Side-chain changes in a nanobody modelled against a Bradyrhizobium SgcJ/EcaC family oxidoreductase

The starting design was a nanobody (VHH) that sat with its CDR3 loop against a SgcJ/EcaC family oxidoreductase from Bradyrhizobium, flanked by contacts from CDR1 and the framework. All structures and binding changes described here were computed and scored by a predictive model, and none was measured. Residues are numbered sequentially along each chain, not by an antibody scheme.

Target sequence, possibly one domain of the protein: MSVSIAQAGPKEDAARLVERWSKAFADADLDGIVSLYAPEATMIGTFGKVVMTKPEQIRKYFEATILNSRPNTVALQSAETLLIDERTVVLAGFDTISGVMKDGQPYSSVGRVTFVIAKQGSDWKIVHLHRSPLPKT

Starting nanobody: EVQLVESGGGLVQAGGSLGLSCSASGLDVSDSIMGWYRQAPGKQREFVARIDINGNTNYADTVKGRFTISRDNAKNTVYLQMNSLKPEDTAVYYCSSFLFDEGRYWGQGTLVTVSS

Predicted structure:
């Protein structure tokens, strides 16, 4: 008698983390967003000119982003996952961030995004995020 | 430091034309949603025109067909060509940029006065 124990692997766990990140972003859940990052995580925002290396920098980034427009959404259009090992996944793809500016005008921003996601203890955490705008033609 | 500097404002007769410019520094106009807003005395600032990062444009109903927004990425400059001007177009015109993760920036404004 064999028992199937394959329920979810590292790729699926990483994808679920990105879904939680997307939901927290859409809900303007600042504590929820920040909780998904490892303490040592680094991040480059879409139009940022620095690498954020401290939790408070990442928190301030999302706090400002949430205040600039509401509601906001982020939708992953396509993504590829790379399993580095059982505890480390790279997820890379394209997403669309959309929202409504304070004056009521809509915006949309398609970007290239890379997540490096690692299992730390029992939890999967974002250890690096880089988002950049699409290249101009 | 982001700066937006408008120019080209002035006095013009009704039916005339005027071109406004907005020179940007500290950001790339090709990466931003760039726009023009205006504020007449005693009124709220209102949207006039917008150009997004893909070059798609949008206009307020009151200016459609008369005003044209454009962008010169090499000069990092946005323009507003205003034709068939009316006295009700009299306002301070503001250049604006929006980056969702940095917010909205405003220029100092340039006055356009349309005499009848």
């Amino acid at each position: 008698m064999s028992v199937s124990i394959a329920q979810a692997g590292p790729k699926e766990d990483a994808a679920r983390l990105v879904e939680r990140w997307s939901k927290a972003f859409a809900d303007a859940d600042l504590d929820g967003i920040v909780s998904l990052y490892a303490p040592e995580a680094t991040m480059i925002g879409t139009f940022g000119k620095v690498v954020m290396t401290k939790p408070e920098q990442i928190r301030k980034y999302f706090e400002a982003t949430i205040l600039n427009s509401r509601p906001n959404t982020v939708a992953l259009q396509s993504a590829e996952t790379l399993l580095i090992d059982e505890r480390t996944v790279v997820l890379a793809g394209f997403d669309t961030i959309s929202g409504v500016m304070k004056d009521g005008q809509p915006y949309s921003s398609v970007g290239r995004v890379t997540f490096v996601i690692a299992k730390q203890g029992s939890d999967w955490k974002i250890v690096h995020l880089h988002r950049s705008p699409l290249p101009k033609t | 430091e982001v700066q937006l500097v408008e120019s080209g404002g002035g006095l013009v007769q009704a039916g005339g034309s005027l071109g406004l410019s907005c020179s940007a520094s500290g950001l790339d106009v090709s990466d931003s949603i760039m726009g023009w807003y205006r504020q007449a005395p005693g009124k709220q600032r209102e949207f006039v025109a917008r150009i997004d990062i893909n070059g798609n444009t949008n206009y307020a109903d009151t200016v459609k067909g008369r005003f044209t927004i454009s962008r010169d990425n090499a000069k990092n400059t946005v323009y507003l060509q205003m034709n068939s001007l009316k006295p009700e177009d009299t306002a301070v015109y503001y250049c604006s940029s929006f980056l969702f993760d940095e917010g909205r920036y405003w220029g100092q404004g340039t006055l356009v006065t349309v005499s009848s």

In CDR3, Phe98 lay against target Asn68, Met101 and Tyr107, and Leu99 against target Phe47. Binder Phe100 reached a target loop (Thr46, Phe47), a helix (Thr65) and strands (Ile97, Tyr107, Ser109), while its backbone hydrogen-bonded to target Asn68. Binder Asp101 hydrogen-bonded to target Tyr61 and the backbone of Thr46 and Phe47. CDR1 met target Phe47, Lys49, Tyr107 and Lys136. Binder Tyr37 and Arg104 engaged target Asp103, and the nanobody's own Phe47 rested on target Gln105. Each variant was built on and compared with the baseline, meaning the best design up to that point.

I53P changed a CDR2 isoleucine that had no consistent contact with the target. It was predicted to be beneficial and became the baseline. Pro53 made no consistent contact either, so the contacts did not explain the gain. Proline restricts the backbone and may have steadied the loop.

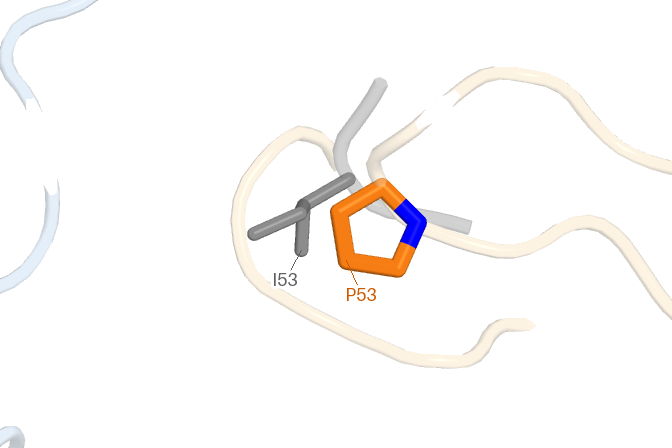
I53P, with no target residue near enough to draw; close-ups show old side chains in gray, new ones in orange and target residues in blue. Each close-up shows one of several predicted models, with close polar atoms joined by dashes; the discussion ignores those that don't recur across predictions.

G26K+F98E altered CDR1 Gly26, whose backbone hydrogen-bonded to target Lys49, and CDR3 Phe98, which lay against target Asn68, Met101 and Tyr107. Predicted binding was greatly reduced, and the model could not place the nanobody reliably. A carboxylate would be a poor partner for the methionine and aromatic ring, and Lys26 might repel target Lys49, but the two effects were not separated.

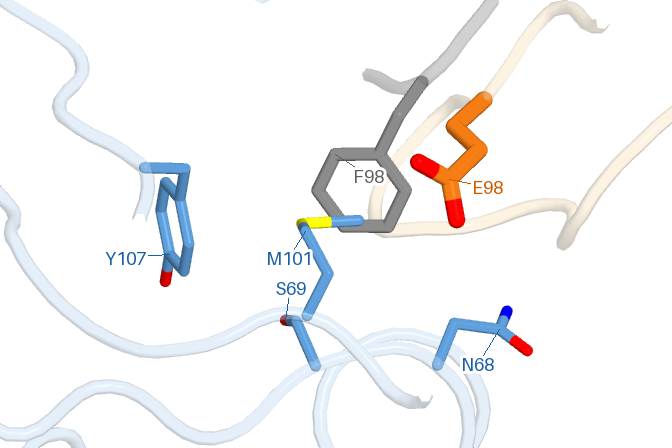
F98E with target Asn68, Ser69, Met101 and Tyr107.

R50N+E102M replaced CDR2 Arg50, which grazed target Gln105, and CDR3 Glu102, which rested on target Phe47. The predicted effect was positive, and both changes joined I53P in the baseline. Asn50 and Met102 touched the same partners as before, while binder Ile33 lost a contact with target Met101. Methionine plausibly suited the aromatic ring better than a charged glutamate did, although the gain could not be assigned to either change alone.

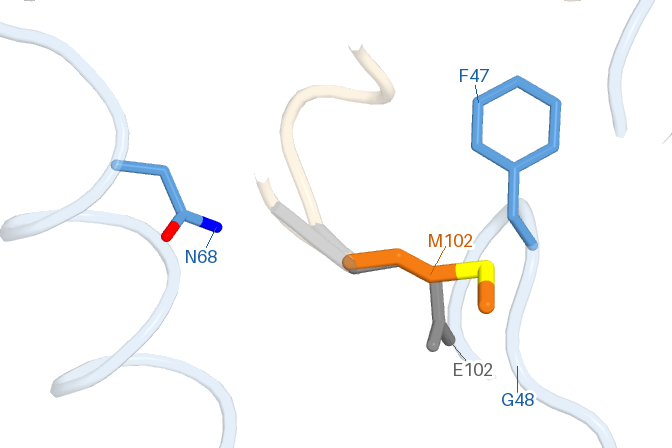
E102M with target Phe47, Gly48 and Asn68.

L99I exchanged the CDR3 leucine lying on target Phe47 for its isomer. This was predicted to be harmful. Ile99 still reached that ring, but binder Phe100 and Asp101 no longer packed against it, and the Gly26 hydrogen bond to target Lys49 disappeared. Branching next to the backbone may have shifted CDR3 enough to disturb the neighbouring residues.

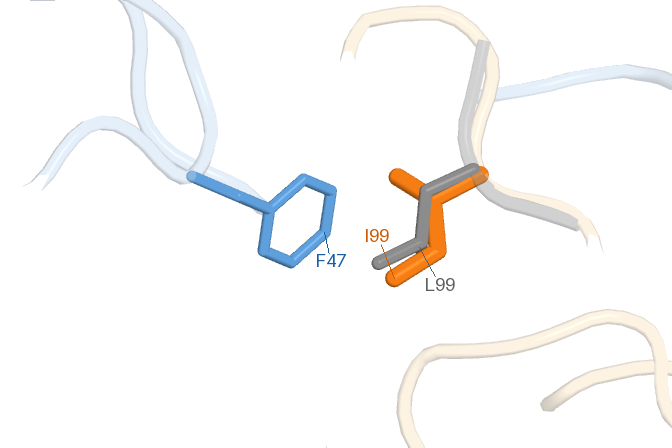
L99I with target Phe47.

F98R put arginine in place of the binder ring that contacted target Asn68, Met101 and Tyr107. The variant was far inferior by the score and had no dependable pose. As a single change, it implicated position 98 directly, suggesting that a flexible, charged side chain could not replace an aromatic face on this largely nonpolar patch.

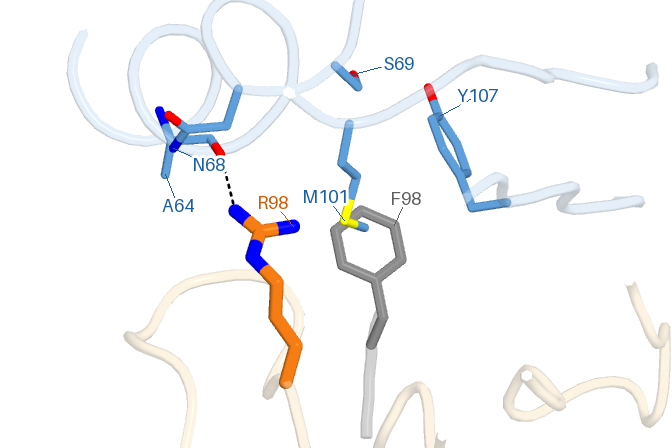
F98R with target Ala64, Asn68, Ser69, Met101 and Tyr107.

F100S+D101M changed adjacent CDR3 residues. Phe100 had touched target Thr46, Phe47, Thr65, Ile97, Tyr107 and Ser109, and Asp101 had hydrogen-bonded to target Tyr61 and the Thr46 and Phe47 backbone. The pair was predicted to be strongly deleterious, and the arrangement of the complex became uncertain. Serine is too small to fill the space of a phenyl ring, and methionine cannot reproduce a carboxylate's hydrogen bonds. Either loss might have been enough.

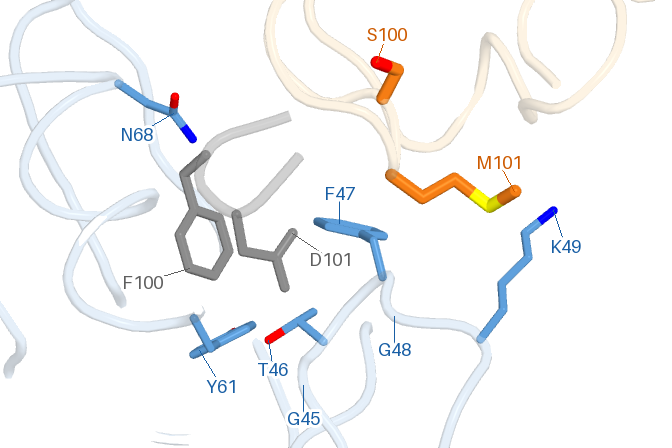
F100S+D101M laid onto the earlier design's pose, with target Gly45 to Lys49, Tyr61 and Asn68.

F98Y+D101E added a hydroxyl to the binder ring beside target Asn68, Met101 and Tyr107, and lengthened the acid bonded to target Tyr61 and the loop backbone. Predicted binding fell sharply. Tyr98 kept its neighbours and gained a hydrogen bond to target Ser69. Glu101 kept the backbone bonds and touched target Gly45, but no longer hydrogen-bonded to Tyr61. Binder Phe100 and Met102 came away from target Phe47, and the Gly26 bond was lost. The slightly larger side chains may together have pushed CDR3 out of its close fit.

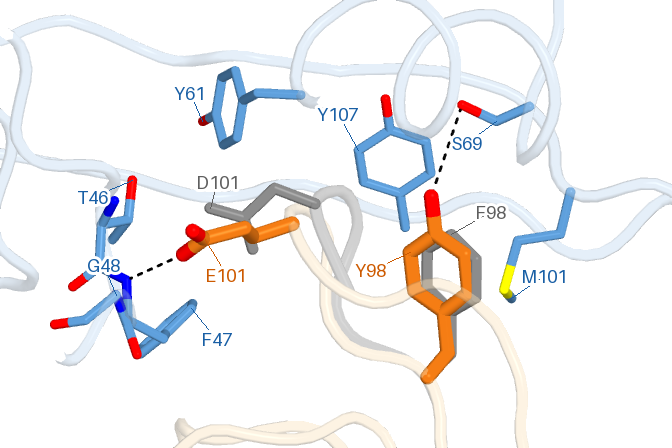
F98Y+D101E with target Thr46, Phe47, Gly48, Tyr61, Ser69, Met101 and Tyr107.

G26R+F98R introduced arginine both at binder Gly26, the backbone partner of target Lys49, and at Phe98, beside target Asn68, Met101 and Tyr107. The predicted effect was strongly negative, with no trustworthy placement of the nanobody. F98R alone had behaved the same way, so this variant said little about position 26.

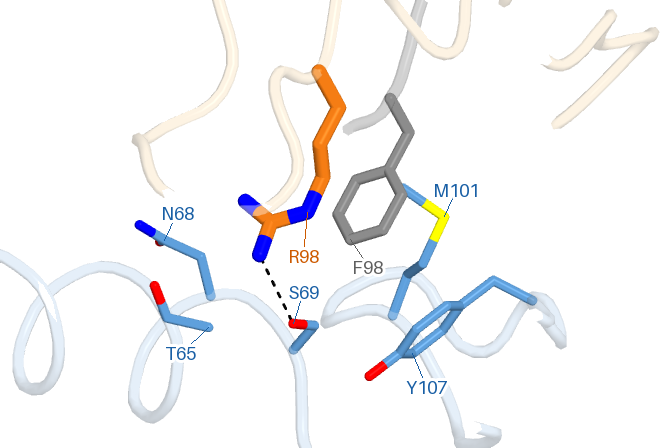
F98R with target Thr65, Asn68, Ser69, Met101 and Tyr107.

F98M+F100M substituted methionine for both CDR3 rings, which lay on either side of target Tyr107's contacts with the loop, Phe98 also meeting target Met101 and Phe100 the surface from Phe47 to Ser109. The combination was predicted to be very harmful, and no convincing complex emerged. Since methionine is also nonpolar, hydrophobicity alone seemed insufficient. The flat, rigid shape of a ring probably mattered at one or both positions.

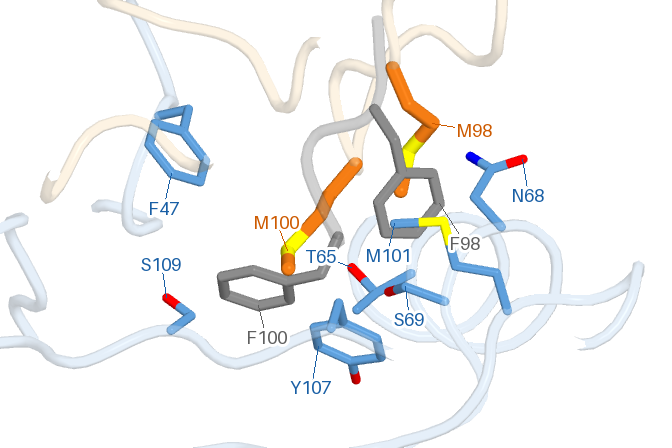
F98M+F100M with target Phe47, Thr65, Asn68, Ser69, Met101, Tyr107 and Ser109.

F98K placed lysine where the binder ring had met target Asn68, Met101 and Tyr107. Predicted binding was much reduced. Lys98 retained Asn68 and Met101 and hydrogen-bonded to target Ser69, but missed Tyr107. Binder Phe100 left target Thr46 and Phe47, gaining contact with Phe25 and a backbone bond to Ser69. Binder Ile33 regained target Met101, while the Gly26 bond broke. The new contacts apparently did not compensate for the missing ring and the looser hold on the target loop.

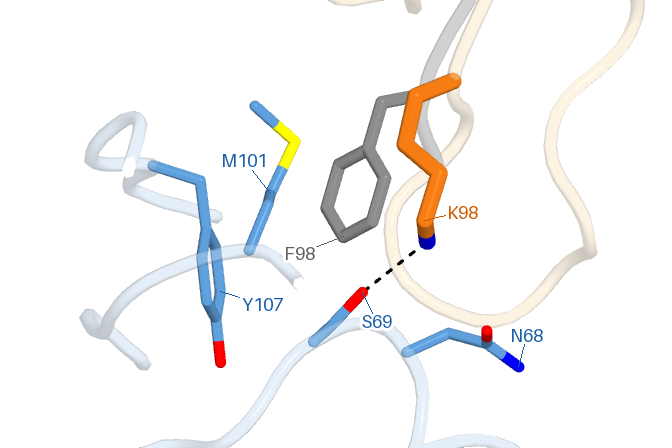
F98K with target Asn68, Ser69, Met101 and Tyr107.

M102L+R104Q changed binder Met102, on target Phe47, and Arg104, which formed a salt bridge with target Asp103. The variant was predicted to be neutral and was not carried forward. Leu102 preserved the contact with Phe47, whereas Gln104 gave up the salt bridge and only brushed target Met101. Unless the effects cancelled, another nonpolar side chain could serve at 102 and the ion pair contributed little.

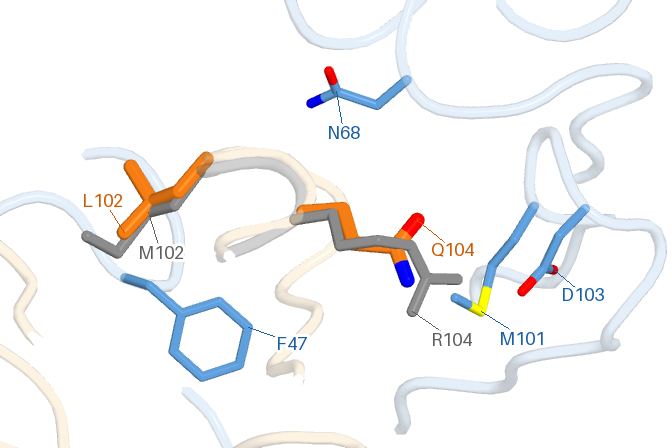
M102L+R104Q with target Phe47, Asn68, Met101 and Asp103.

F98Y+L99V altered the binder ring next to target Asn68, Met101 and Tyr107 and shortened the leucine on target Phe47. By the score, it was markedly inferior. Both new residues kept those partners, Tyr98 again bonded to target Ser69, and binder Asp101 gained packing against target Thr46. However, binder Phe100 lost target Thr46 and Phe47, and Gly26 lost Lys49. Valine branches near the backbone like isoleucine and may have disturbed CDR3 similarly, though the tyrosine could also have contributed.

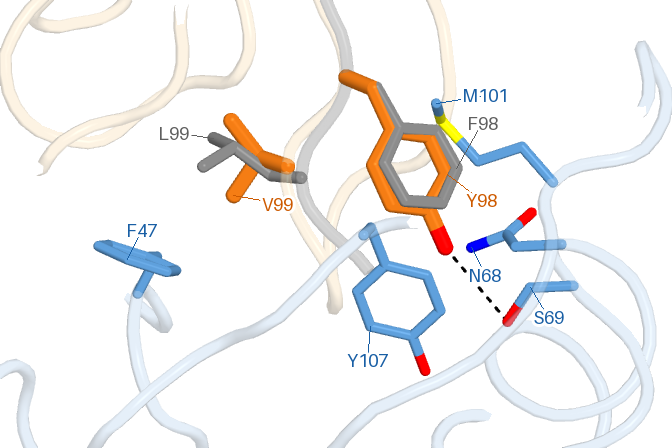
F98Y+L99V with target Phe47, Asn68, Ser69, Met101 and Tyr107.

N50R+M102G restored arginine at the CDR2 position grazing target Gln105 and removed the CDR3 side chain on target Phe47. The predicted effect was negative and large, and the pose could not be established. Arg50 had been compatible with a defined complex in the starting design, which made glycine the likelier cause, though it was not tested alone. It would both uncover the target ring and make CDR3 more flexible.

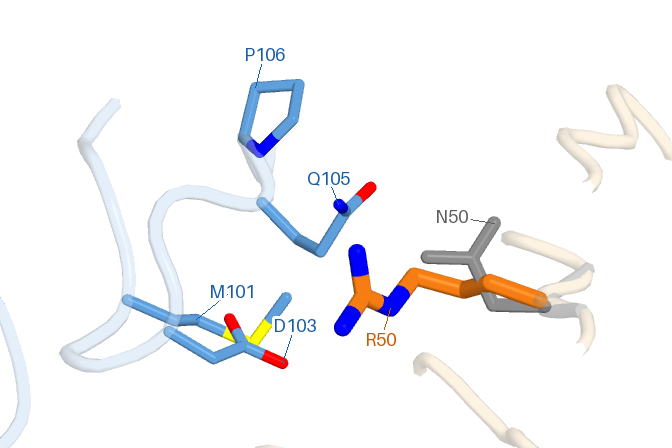
N50R laid onto the earlier design's pose, with target Met101, Asp103, Gln105 and Pro106.

D31N+F98I changed CDR1 Asp31, which touched target Phe47 and formed a salt bridge with Lys136, along with Phe98, the neighbour of target Asn68, Met101 and Tyr107. This was predicted to be highly deleterious. Asn31 traded its contacts for a hydrogen bond to the backbone of target Leu134, and Ile98 reached only Met101. The backbone bond of binder Phe100 moved from target Asn68 to Ser69, the Gly26 bond vanished, and binder Tyr37 stopped packing on target Asp103. Isoleucine probably could not span the patch the ring had covered, but the share due to Asn31 was unknown.

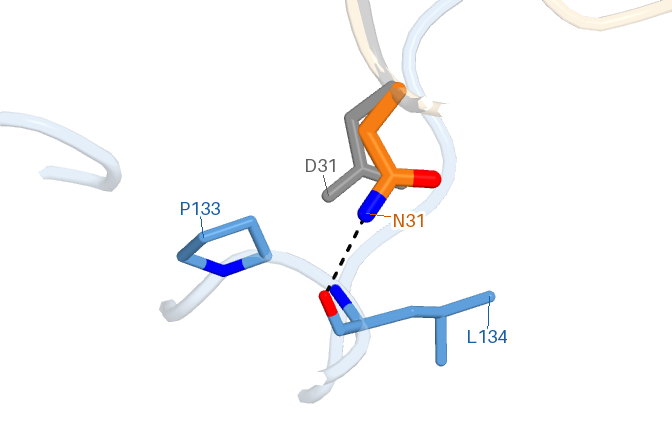
D31N with target Pro133 and Leu134, the old binder laid onto the new pose.

D31E lengthened the CDR1 acid that contacted target Phe47 and Lys136. Predicted binding was essentially unchanged, and the baseline was retained. Glu31 lay against target Phe47 and Pro133 without the salt bridge. That ion pair therefore seemed dispensable, or was offset by the added packing.

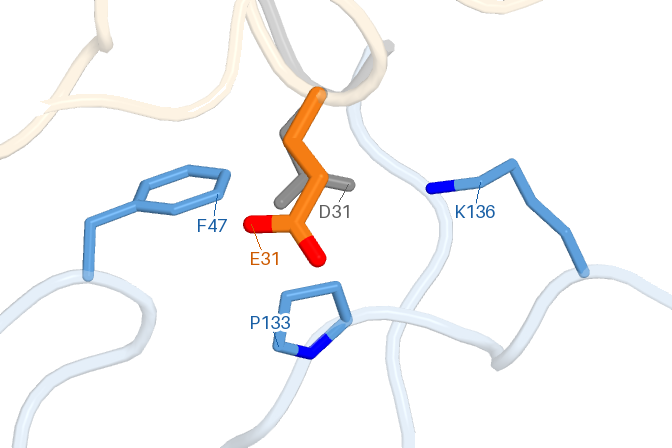
D31E with target Phe47, Pro133 and Lys136.

D28E+R104Q changed CDR1 Asp28, which had no persistent target contact, and CDR3 Arg104, the partner of target Asp103. The pair was predicted to be harmless but no better, and was not kept. Glu28 remained out of contact, and Gln104 again only skimmed target Met101. This supported a minor role for the Arg104 salt bridge, perhaps because water competes well for charges at the edge of an interface.

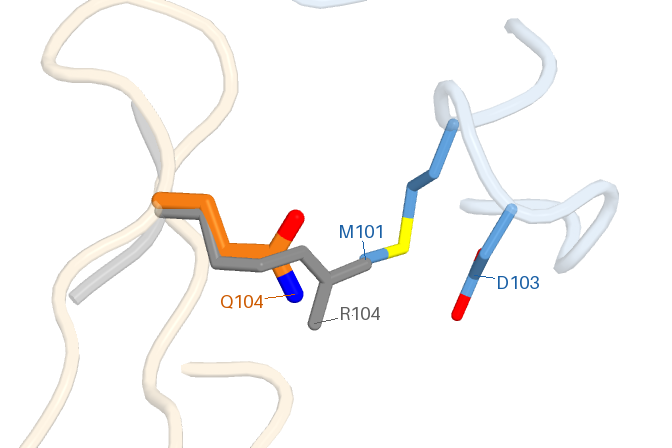
R104Q with target Met101 and Asp103.

D31S+I33G shortened two CDR1 residues: Asp31, beside target Phe47 and Lys136, and Ile33, which lay on target Tyr107. Predicted binding was reduced. Ser31 touched only target Pro133, Gly33 had no lasting contact, and binder Arg104 lost its salt bridge. Both salt bridges had been lost separately without a clear penalty, so reduced packing on target Phe47 and Tyr107 was a plausible cause, though neither change was isolated.

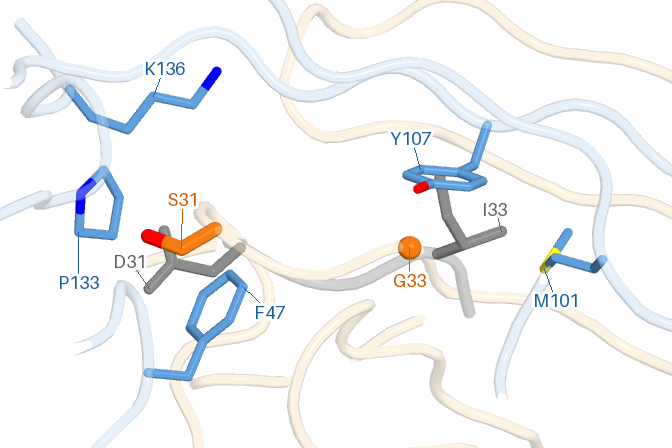
D31S+I33G with target Phe47, Met101, Tyr107, Pro133 and Lys136.

The best design overall carried R50N+I53P+E102M. Its predicted binding was far better than that of the starting design, and its interface was modelled with moderate confidence.

Final nanobody: EVQLVESGGGLVQAGGSLGLSCSASGLDVSDSIMGWYRQAPGKQREFVANIDPNGNTNYADTVKGRFTISRDNAKNTVYLQMNSLKPEDTAVYYCSSFLFDMGRYWGQGTLVTVSS

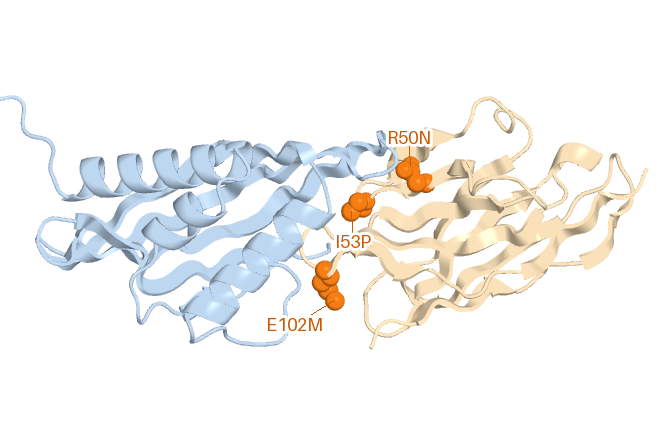
The whole final complex, with the target in pale blue, the binder in pale orange and side chains that differ from the start as orange spheres.

For this target, the predictions favored an interface carried by binder positions 98 to 102. They favored phenylalanine at 98 against target Met101 and Tyr107, leucine at 99 on target Phe47, and a nonpolar methionine or leucine at 102 on the same ring. They also supported keeping Phe100 between the target's loop, helix and strands, and the short acid Asp101 bonded to target Tyr61 and the loop backbone, although these two were changed only in combinations. Around this core, the preferred design held Ile33 on target Tyr107, aspartate or glutamate at 31, and Asn50 with Pro53, while the salt bridges from positions 31 and 104 appeared individually expendable. The predictions argued against charge at 98, branching near the backbone at 99, and combinations that removed the CDR3 rings or placed glycine at 33 or 102. New hydrogen bonds to target Ser69 never made up for a disturbed fit around target Phe47 or Tyr107.